Biochemist: The target is Activator of Hsp90 ATPase homologue 1/2-like C-terminal domain-containing protein, from Flavobacteriaceae.

Target sequence: MGQKLEDRILSEIDTTIANNIVLKQSFTVNVPIDSVWNAYTTKKGWESWATSIAEVDFKINGRIRTNYNKKGEIGDKNTITLYVVNYIPKKQITLQAKLTKNFPEFMKKDEKDLFNIIHFKEINTSKTEVISYGIGYKNSKKYNSLLKFFIQGNVTSCGNLINYLETGKTSVKY

Starting minibinder: DEEEELRELLKFIVYMMIDRYGPPMTVKEIFKIVEEFIKDDGIEMSDDEIREIIEYVIEEFENQ

Computed backbone of the complex, before any changes:
Amino acid sequence: MGQKLEDRILSEIDTTIANNIVLKQSFTVNVPIDSVWNAYTTKKGWESWATSIAEVDFKINGRIRTNYNKKGEIGDKNTITLYVVNYIPKKQITLQAKLTKNFPEFMKKDEKDLFNIIHFKEINTSKTEVISYGIGYKNSKKYNSLLKFFIQGNVTSCGNLINYLETGKTSVKY
Amino acid sequence: DEEEELRELLKFIVYMMIDRYGPPMTVKEIFKIVEEFIKDDGIEMSDDEIREIIEYVIEEFENQ
């Protein structure tokens, strides 16, 4: 994947509102918006950049369920569930993770406030901007540490997405 | 209680790394990442404590 793709992701933290710290991560990708949209909304998309196994029910209140382990299966204890809260076609998706028992208790207590909001903007017919907002974090030492970890994981995932979209190669190496 | 929350946070981080990268990533590689994370955040934790957390999480995966 390389550090160069990860350098294309800009990460910013807005601490203006103490009970709604916002992690903003943004990048551009040299493909049409339809390609980007399909990568976020389909099984083939998710399995090409984000995870090994995906089941995607892309509708309001639908679920995107994933598993990094290609030898696993959807529904096991390592399955990650994201709820599709709402969306505007080719403009915005709001996701909310179901936090499992492995998450820290302080984060699980705040689960209902935590969302990922992804915006898509057509720059031109061959170039798309993606802006991802992680919202609802709190201004505390433990959340600051957690955010540093999420930033790097998200940067890696966004780099994989760019590679997949711009080269056609599957980026996920799990 | 703050120390317990730190251990809980580190267990979560190790779990996520193993779940996401497990087969290609070795215990030694996981150790280095955790060590850098702790150093960057100014957290004091011994090498033995870090190894204990990593081994604990690996056992949780193996007993699943």

Structural biologist: Every structure and outcome here is a computed prediction, not an assay result.

Biochemist: The first mutant combines E8R, F12E, F37W and D41E. What do the original residues touch?

Structural biologist: On helix 1, E8 meets target P104 and E105, and F12 sits among target F103, P104, L146 and F150. On helix 2, F37 contacts target F149, and D41 target S145 and K148. Predicted affinity decreases. The pose changes, R8 disengages and E12 keeps only P104. A charge probably suits that hydrophobic patch poorly, though the edits aren't separable.

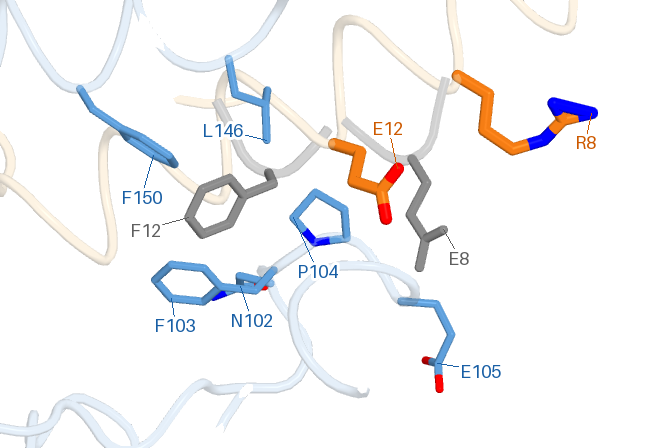
F12E and E8R near target F103, P104 and E105, with old side chains gray, new ones orange and target residues blue. Throughout, dashed lines are the polar contacts of just the one model drawn; the discussion ignores those that don't recur across predictions.

Biochemist: What about E5K, on helix 1?

Structural biologist: E5 forms a salt bridge with target K142. This mutant is far less likely to bind, by the model. No reliable pose emerges, plausibly because the lysines repel.

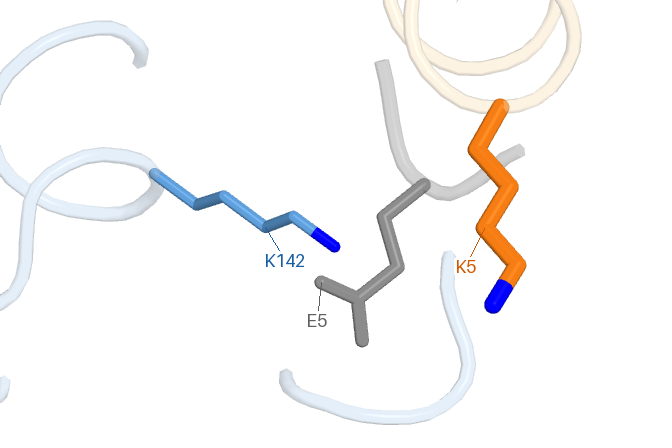
E5K beside target K142.

Biochemist: And E5D, at that same salt bridge?

Structural biologist: Predicted affinity increases, making this the parent. D5 keeps the bridge and nestles against target F106 and K142, while binder F12 gains target F149. The shorter acid may allow closer seating.

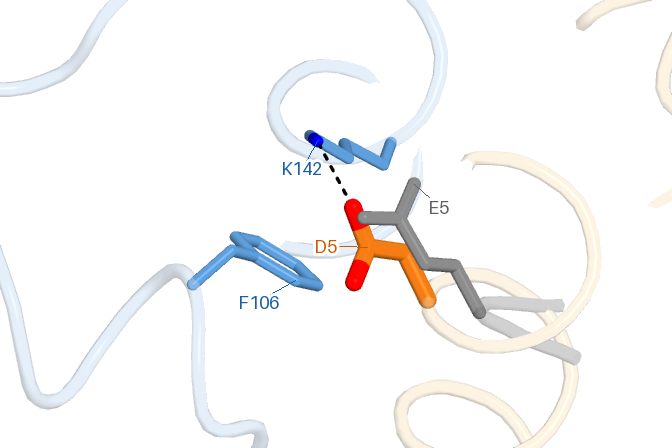
E5D with target F106 and K142.

Biochemist: Then D5T, replacing that aspartate?

Structural biologist: It underperforms in silico. Threonine still touches target F106 and K142 but forms no salt bridge, suggesting the charge matters.

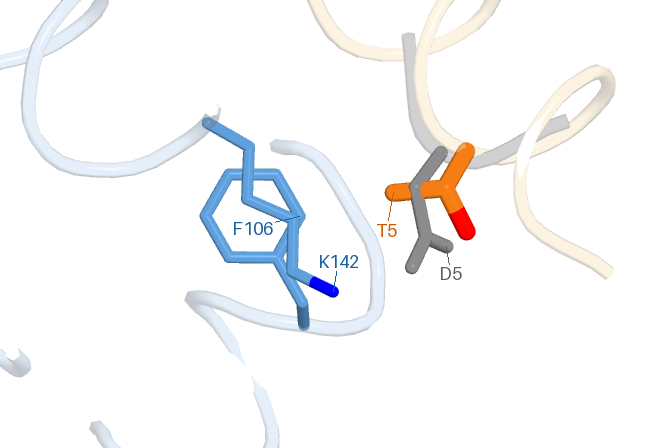
D5T with target F106 and K142.

Biochemist: What does Y15N do?

Structural biologist: Y15, on helix 1, hydrogen-bonds to target N78 and N102. Predicted affinity decreases sharply. N15 makes no lasting contact, probably lacking the ring's reach.

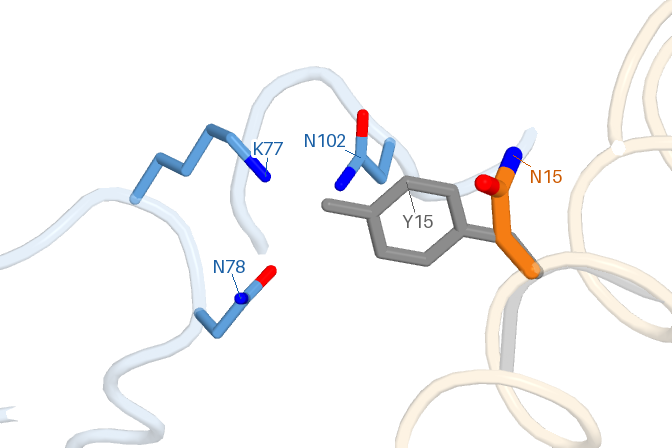
Y15N near target N78 and N102.

Biochemist: How about D19M, R20V and F37Y?

Structural biologist: Late in helix 1, D19 touches target N78, while R20 lies against target Y68 and Y174 and hydrogen-bonds to G153 and S157. F37 contacts target K148, F149 and Q152. The mutant underperforms in silico. M19 adds Y68, but V20 keeps only Y68 and Y37 loses Q152. Shortening position 20 may be the cost.

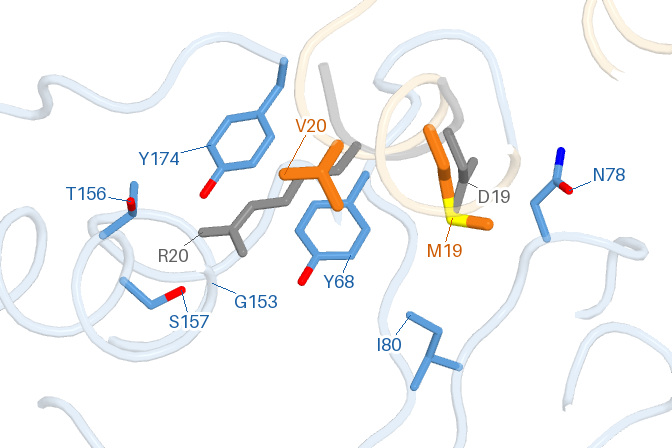
R20V and D19M near target Y68, N78 and Y174.

Biochemist: And D19V, F37Y and D41N?

Structural biologist: D19 and F37 start as before, and D41 hydrogen-bonds to target S145. Binding is much less likely, by the model. V19 trades target N78 for Y68, Y37 bonds to the S145 backbone, and N41 switches to target K148. Binder D5, L9 and F12 lose contacts, so helix 1 may sit less snugly.

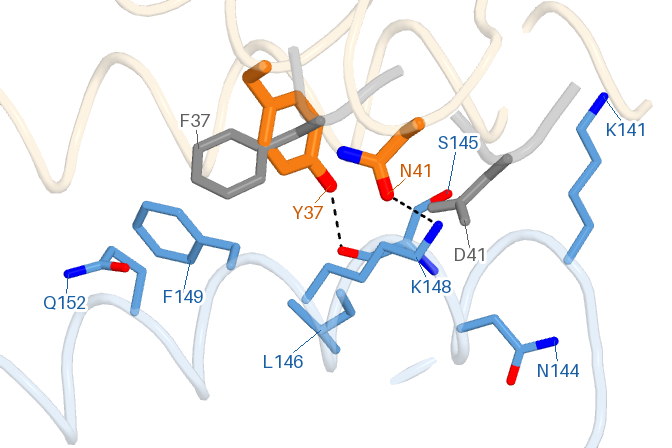
F37Y and D41N near target S145, K148 and F149.

Biochemist: Suppose D19G, R20G, Y21N and D41N?

Structural biologist: Besides the contacts just described, loop residue Y21 grazes target T156. Predicted affinity decreases steeply. The pose shifts, and although N21 bonds to target A50, S157 and N160, the glycines hardly touch anything. They may also loosen the helix end.

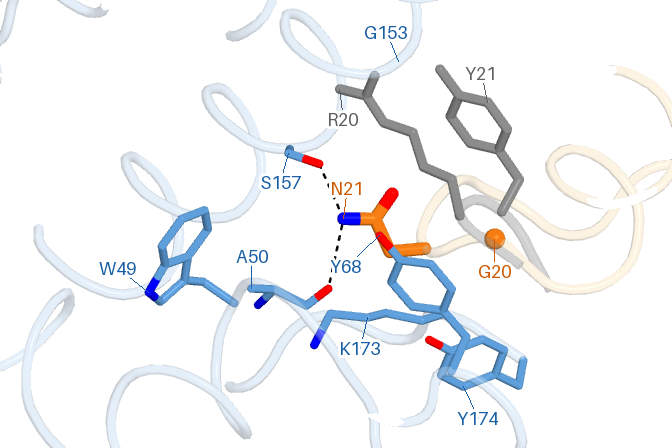
Y21N and R20G near target A50, Y68 and S157, with the old binder laid onto the new pose.

Biochemist: What about D19L, Y21H and D41N?

Structural biologist: The old residues meet target N78, T156 and S145, respectively. This mutant outperforms in silico and becomes the parent. L19 spans target Y68 and N78, N41 rests on and bonds to S145, and binder G42 bonds to target K141, though H21 is free and binder R20 loses its hydrogen bonds. Leucine against an aromatic ring plausibly helps, but no edit is isolated.

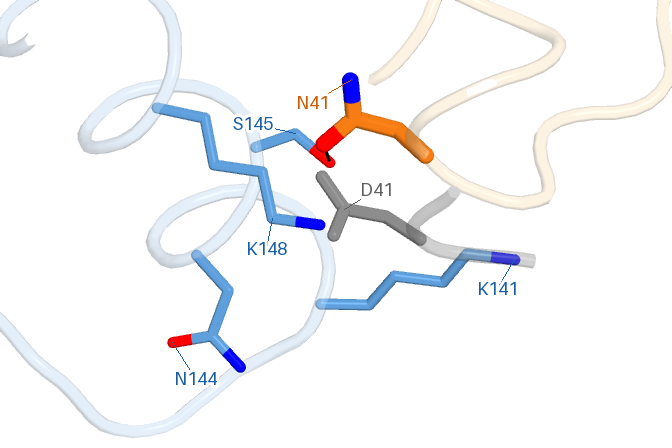
D41N near target K141, S145 and K148.

Biochemist: And I13R, on helix 1?

Structural biologist: I13 leans on target F149. The mutant is far less likely to bind, by the model. R13 still reaches F149, but binder F37 loses it and target S145. The long, charged chain probably disturbs helix 2.

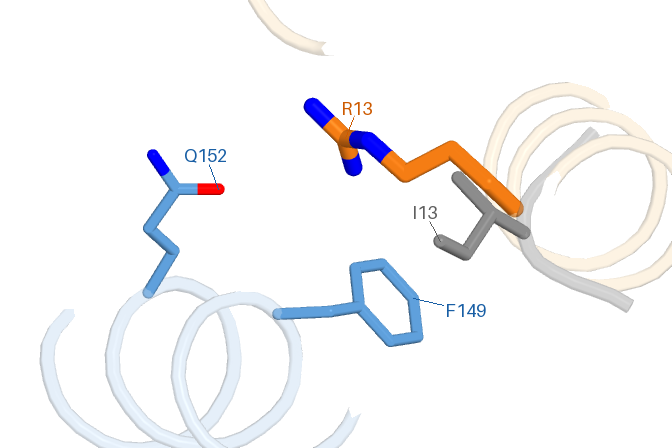
I13R near target F149 and Q152.

Biochemist: How do D5P, G42D and E60F fare?

Structural biologist: D5 contacts target F106 and K142, the backbone of loop residue G42 bonds to target K141, and E60, on helix 3, brushes target K77. Predicted affinity decreases. D42 retains its bond and F60 engages K77, but P5 loses F106 and the salt bridge, the likeliest cost.

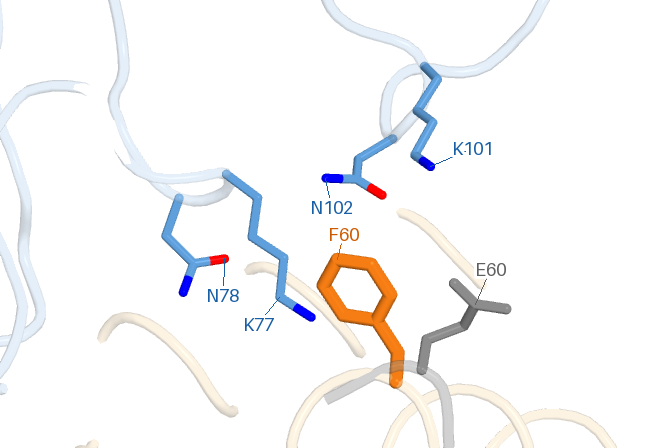
E60F near target K77 and N102.

Biochemist: What of Y15N with F37L and N41A?

Structural biologist: Y15 bonds to target N78 and N102, F37 covers target S145 and F149, and N41 bonds to S145. The combination underperforms in silico. N15 touches N102 without hydrogen bonds, L37 only skims F149, and A41 stays on S145. Smaller side chains seem to leave gaps.

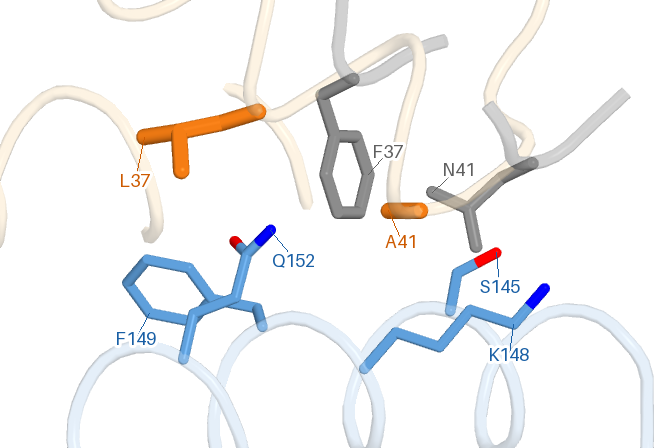
N41A and F37L near target S145 and F149.

Biochemist: And F37W, I43D and E60R?

Structural biologist: F37 covers target S145 and F149, loop residue I43 grazes target K141 and S145, and E60 brushes target K77. Binding is less likely, by the model. D43 gains a salt bridge to K141, but W37 leaves F149 and R60 is unengaged. Tryptophan may be too bulky here.

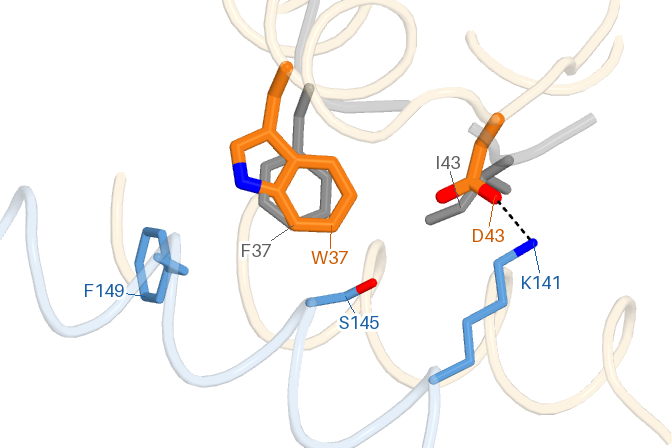
F37W and I43D near target K141, S145 and F149.

Biochemist: What happens with R20I, G42Y and E60Y?

Structural biologist: R20 lies against target Y68 and Y174, G42 bonds to target K141, and E60 brushes target K77. Predicted affinity decreases. I20 keeps both tyrosines and Y60 bonds to target K77 and N102, but Y42 loses the backbone bond. The loop may need glycine's flexibility.

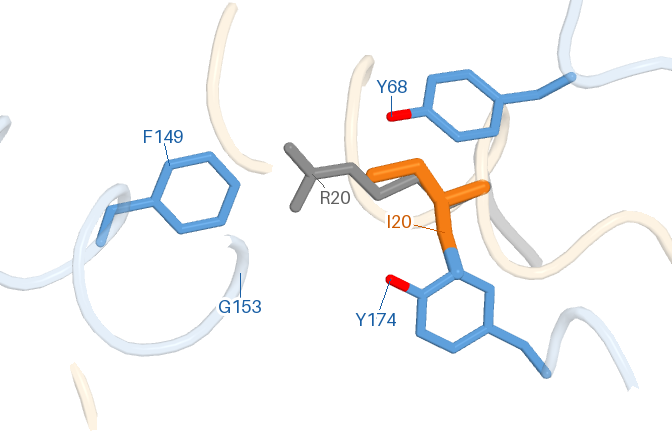
R20I with target Y68 and Y174.

Biochemist: How about E3K, L6F, G22Q and F61Y?

Structural biologist: E3 and L6 on helix 1, and loop residue G22, have no stable target contact. F61, on helix 3, skims target N78. The mutant outperforms in silico and is the new parent. F6 lies along target K141 and K142, and binder H21 bonds to the backbone of target Y174. K3 stays free, and Q22 and Y61 remain marginal. A ring against lysine's hydrocarbon stem could help, though credit is uncertain.

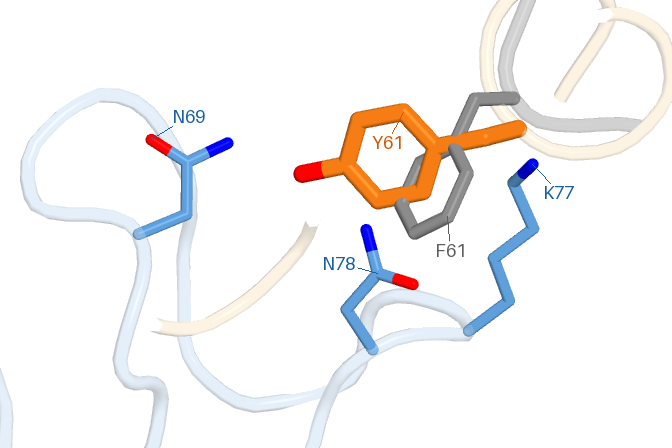
F61Y near target N69, K77 and N78.

Biochemist: And I13V, I30L and N63S?

Structural biologist: I13 touches target F149, I30 on helix 2 has no target partner, and N63 on helix 3 grazes target K77. Predicted affinity is essentially unchanged, so the parent stays. V13 keeps F149, while L30 and S63 are unengaged. A smaller hydrophobic residue apparently suffices at 13.

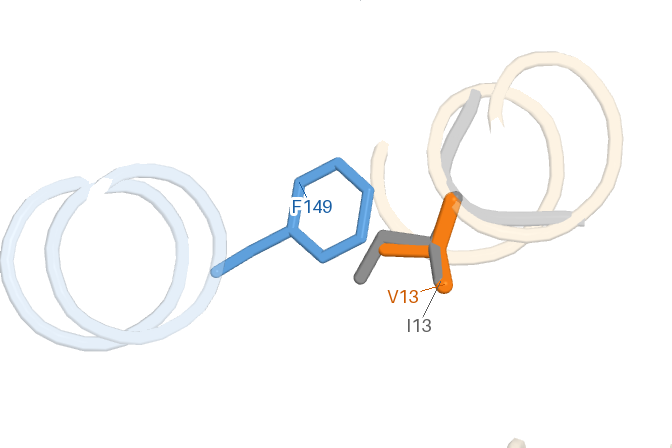
I13V beside target F149.

Biochemist: What about E8Q, R20D and D40A?

Structural biologist: E8 contacts target P104 and E105, R20 target Y68 and Y174, and D40, on helix 2, brushes target K148. This mutant underperforms badly in silico. Those contacts persist, and only binder H21's bond to Y174 disappears, so contacts explain little. Charge reversal at 20 may contribute.

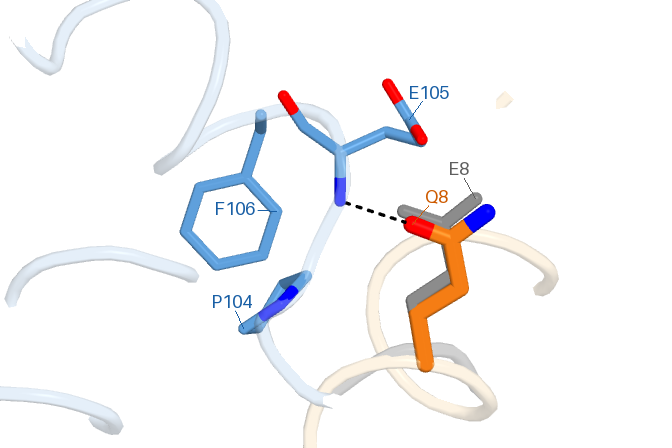
E8Q near target P104 and E105.

Biochemist: And L9M, Y15T, M16I and F37L?

Structural biologist: On helix 1, L9 touches target F106, S145 and L146, Y15 target N78 and N102, and M16 target F149, which F37 shares. Predicted affinity decreases greatly. M9 trades F106 for target K142, while T15, I16 and L37 all disengage, probably for lack of reach.

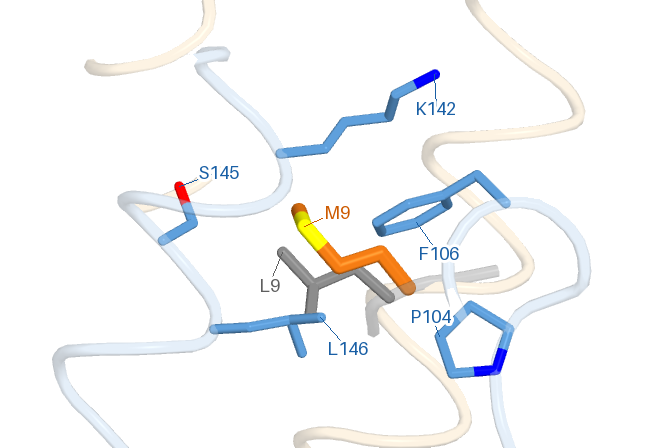
L9M near target F106, K142 and L146.

Biochemist: What about F12I, N41E, E60W and Q64Y?

Structural biologist: F12 fills the patch of target F103, P104, L146, F149 and F150. N41 bonds to target S145 and K148, E60 pairs with target K101, and terminal Q64 meets target K77 and N78. Binding is far less likely, by the model. The pose shifts, I12 keeps only F103 and P104, and Y64 detaches. E41's salt bridge to K148 and W60's contacts around K77 apparently cannot compensate.

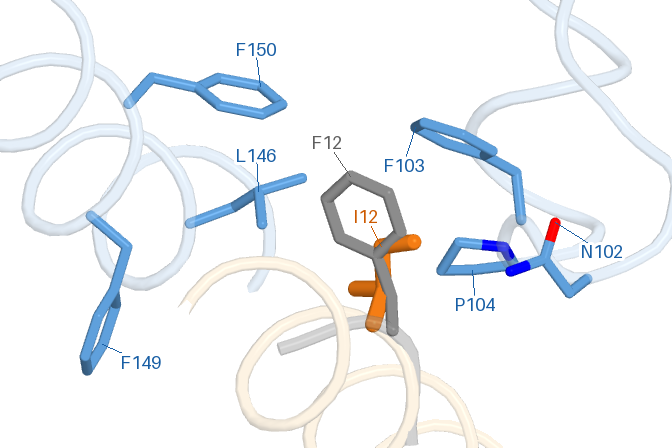
F12I near target F103, P104, L146, F149 and F150.

Biochemist: Which design is best overall?

Structural biologist: The parent carrying E3K, E5D, L6F, D19L, Y21H, G22Q, D41N and F61Y. Its modelled interface is confident, and it far outperforms the start in silico.

Final sequence: DEKEDFRELLKFIVYMMILRHQPPMTVKEIFKIVEEFIKDNGIEMSDDEIREIIEYVIEEYENQ

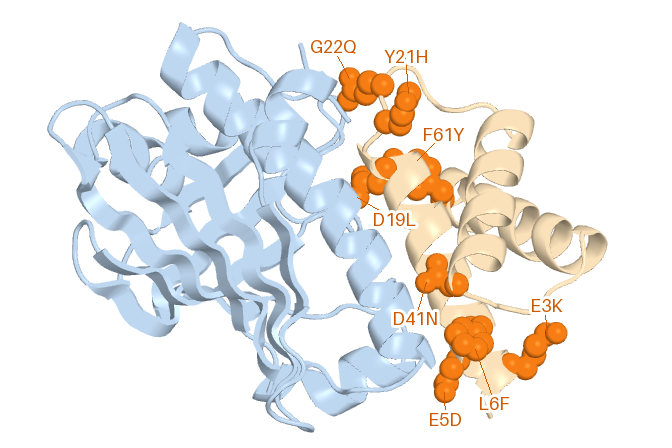
The final complex, with target pale blue, binder pale orange and changed side chains as orange spheres.

Biochemist: So what does this target want from a binder?

Structural biologist: The predictions favor a hydrophobic face built from binder L9, F12, I13, M16 and F37, covering the target's patch around L146 and F149. Around it, they favor a short acid at binder position 5 for target K142, and tyrosine at 15 for target N78 and N102. Binder F6, L19, R20, N41 and G42 also look useful, on evidence from combined edits only.

Single edits argue against lysine or threonine at 5, asparagine at 15 and arginine at 13. Less certainly, avoid replacing the phenylalanines at 12 and 37, or putting glycines at the end of helix 1.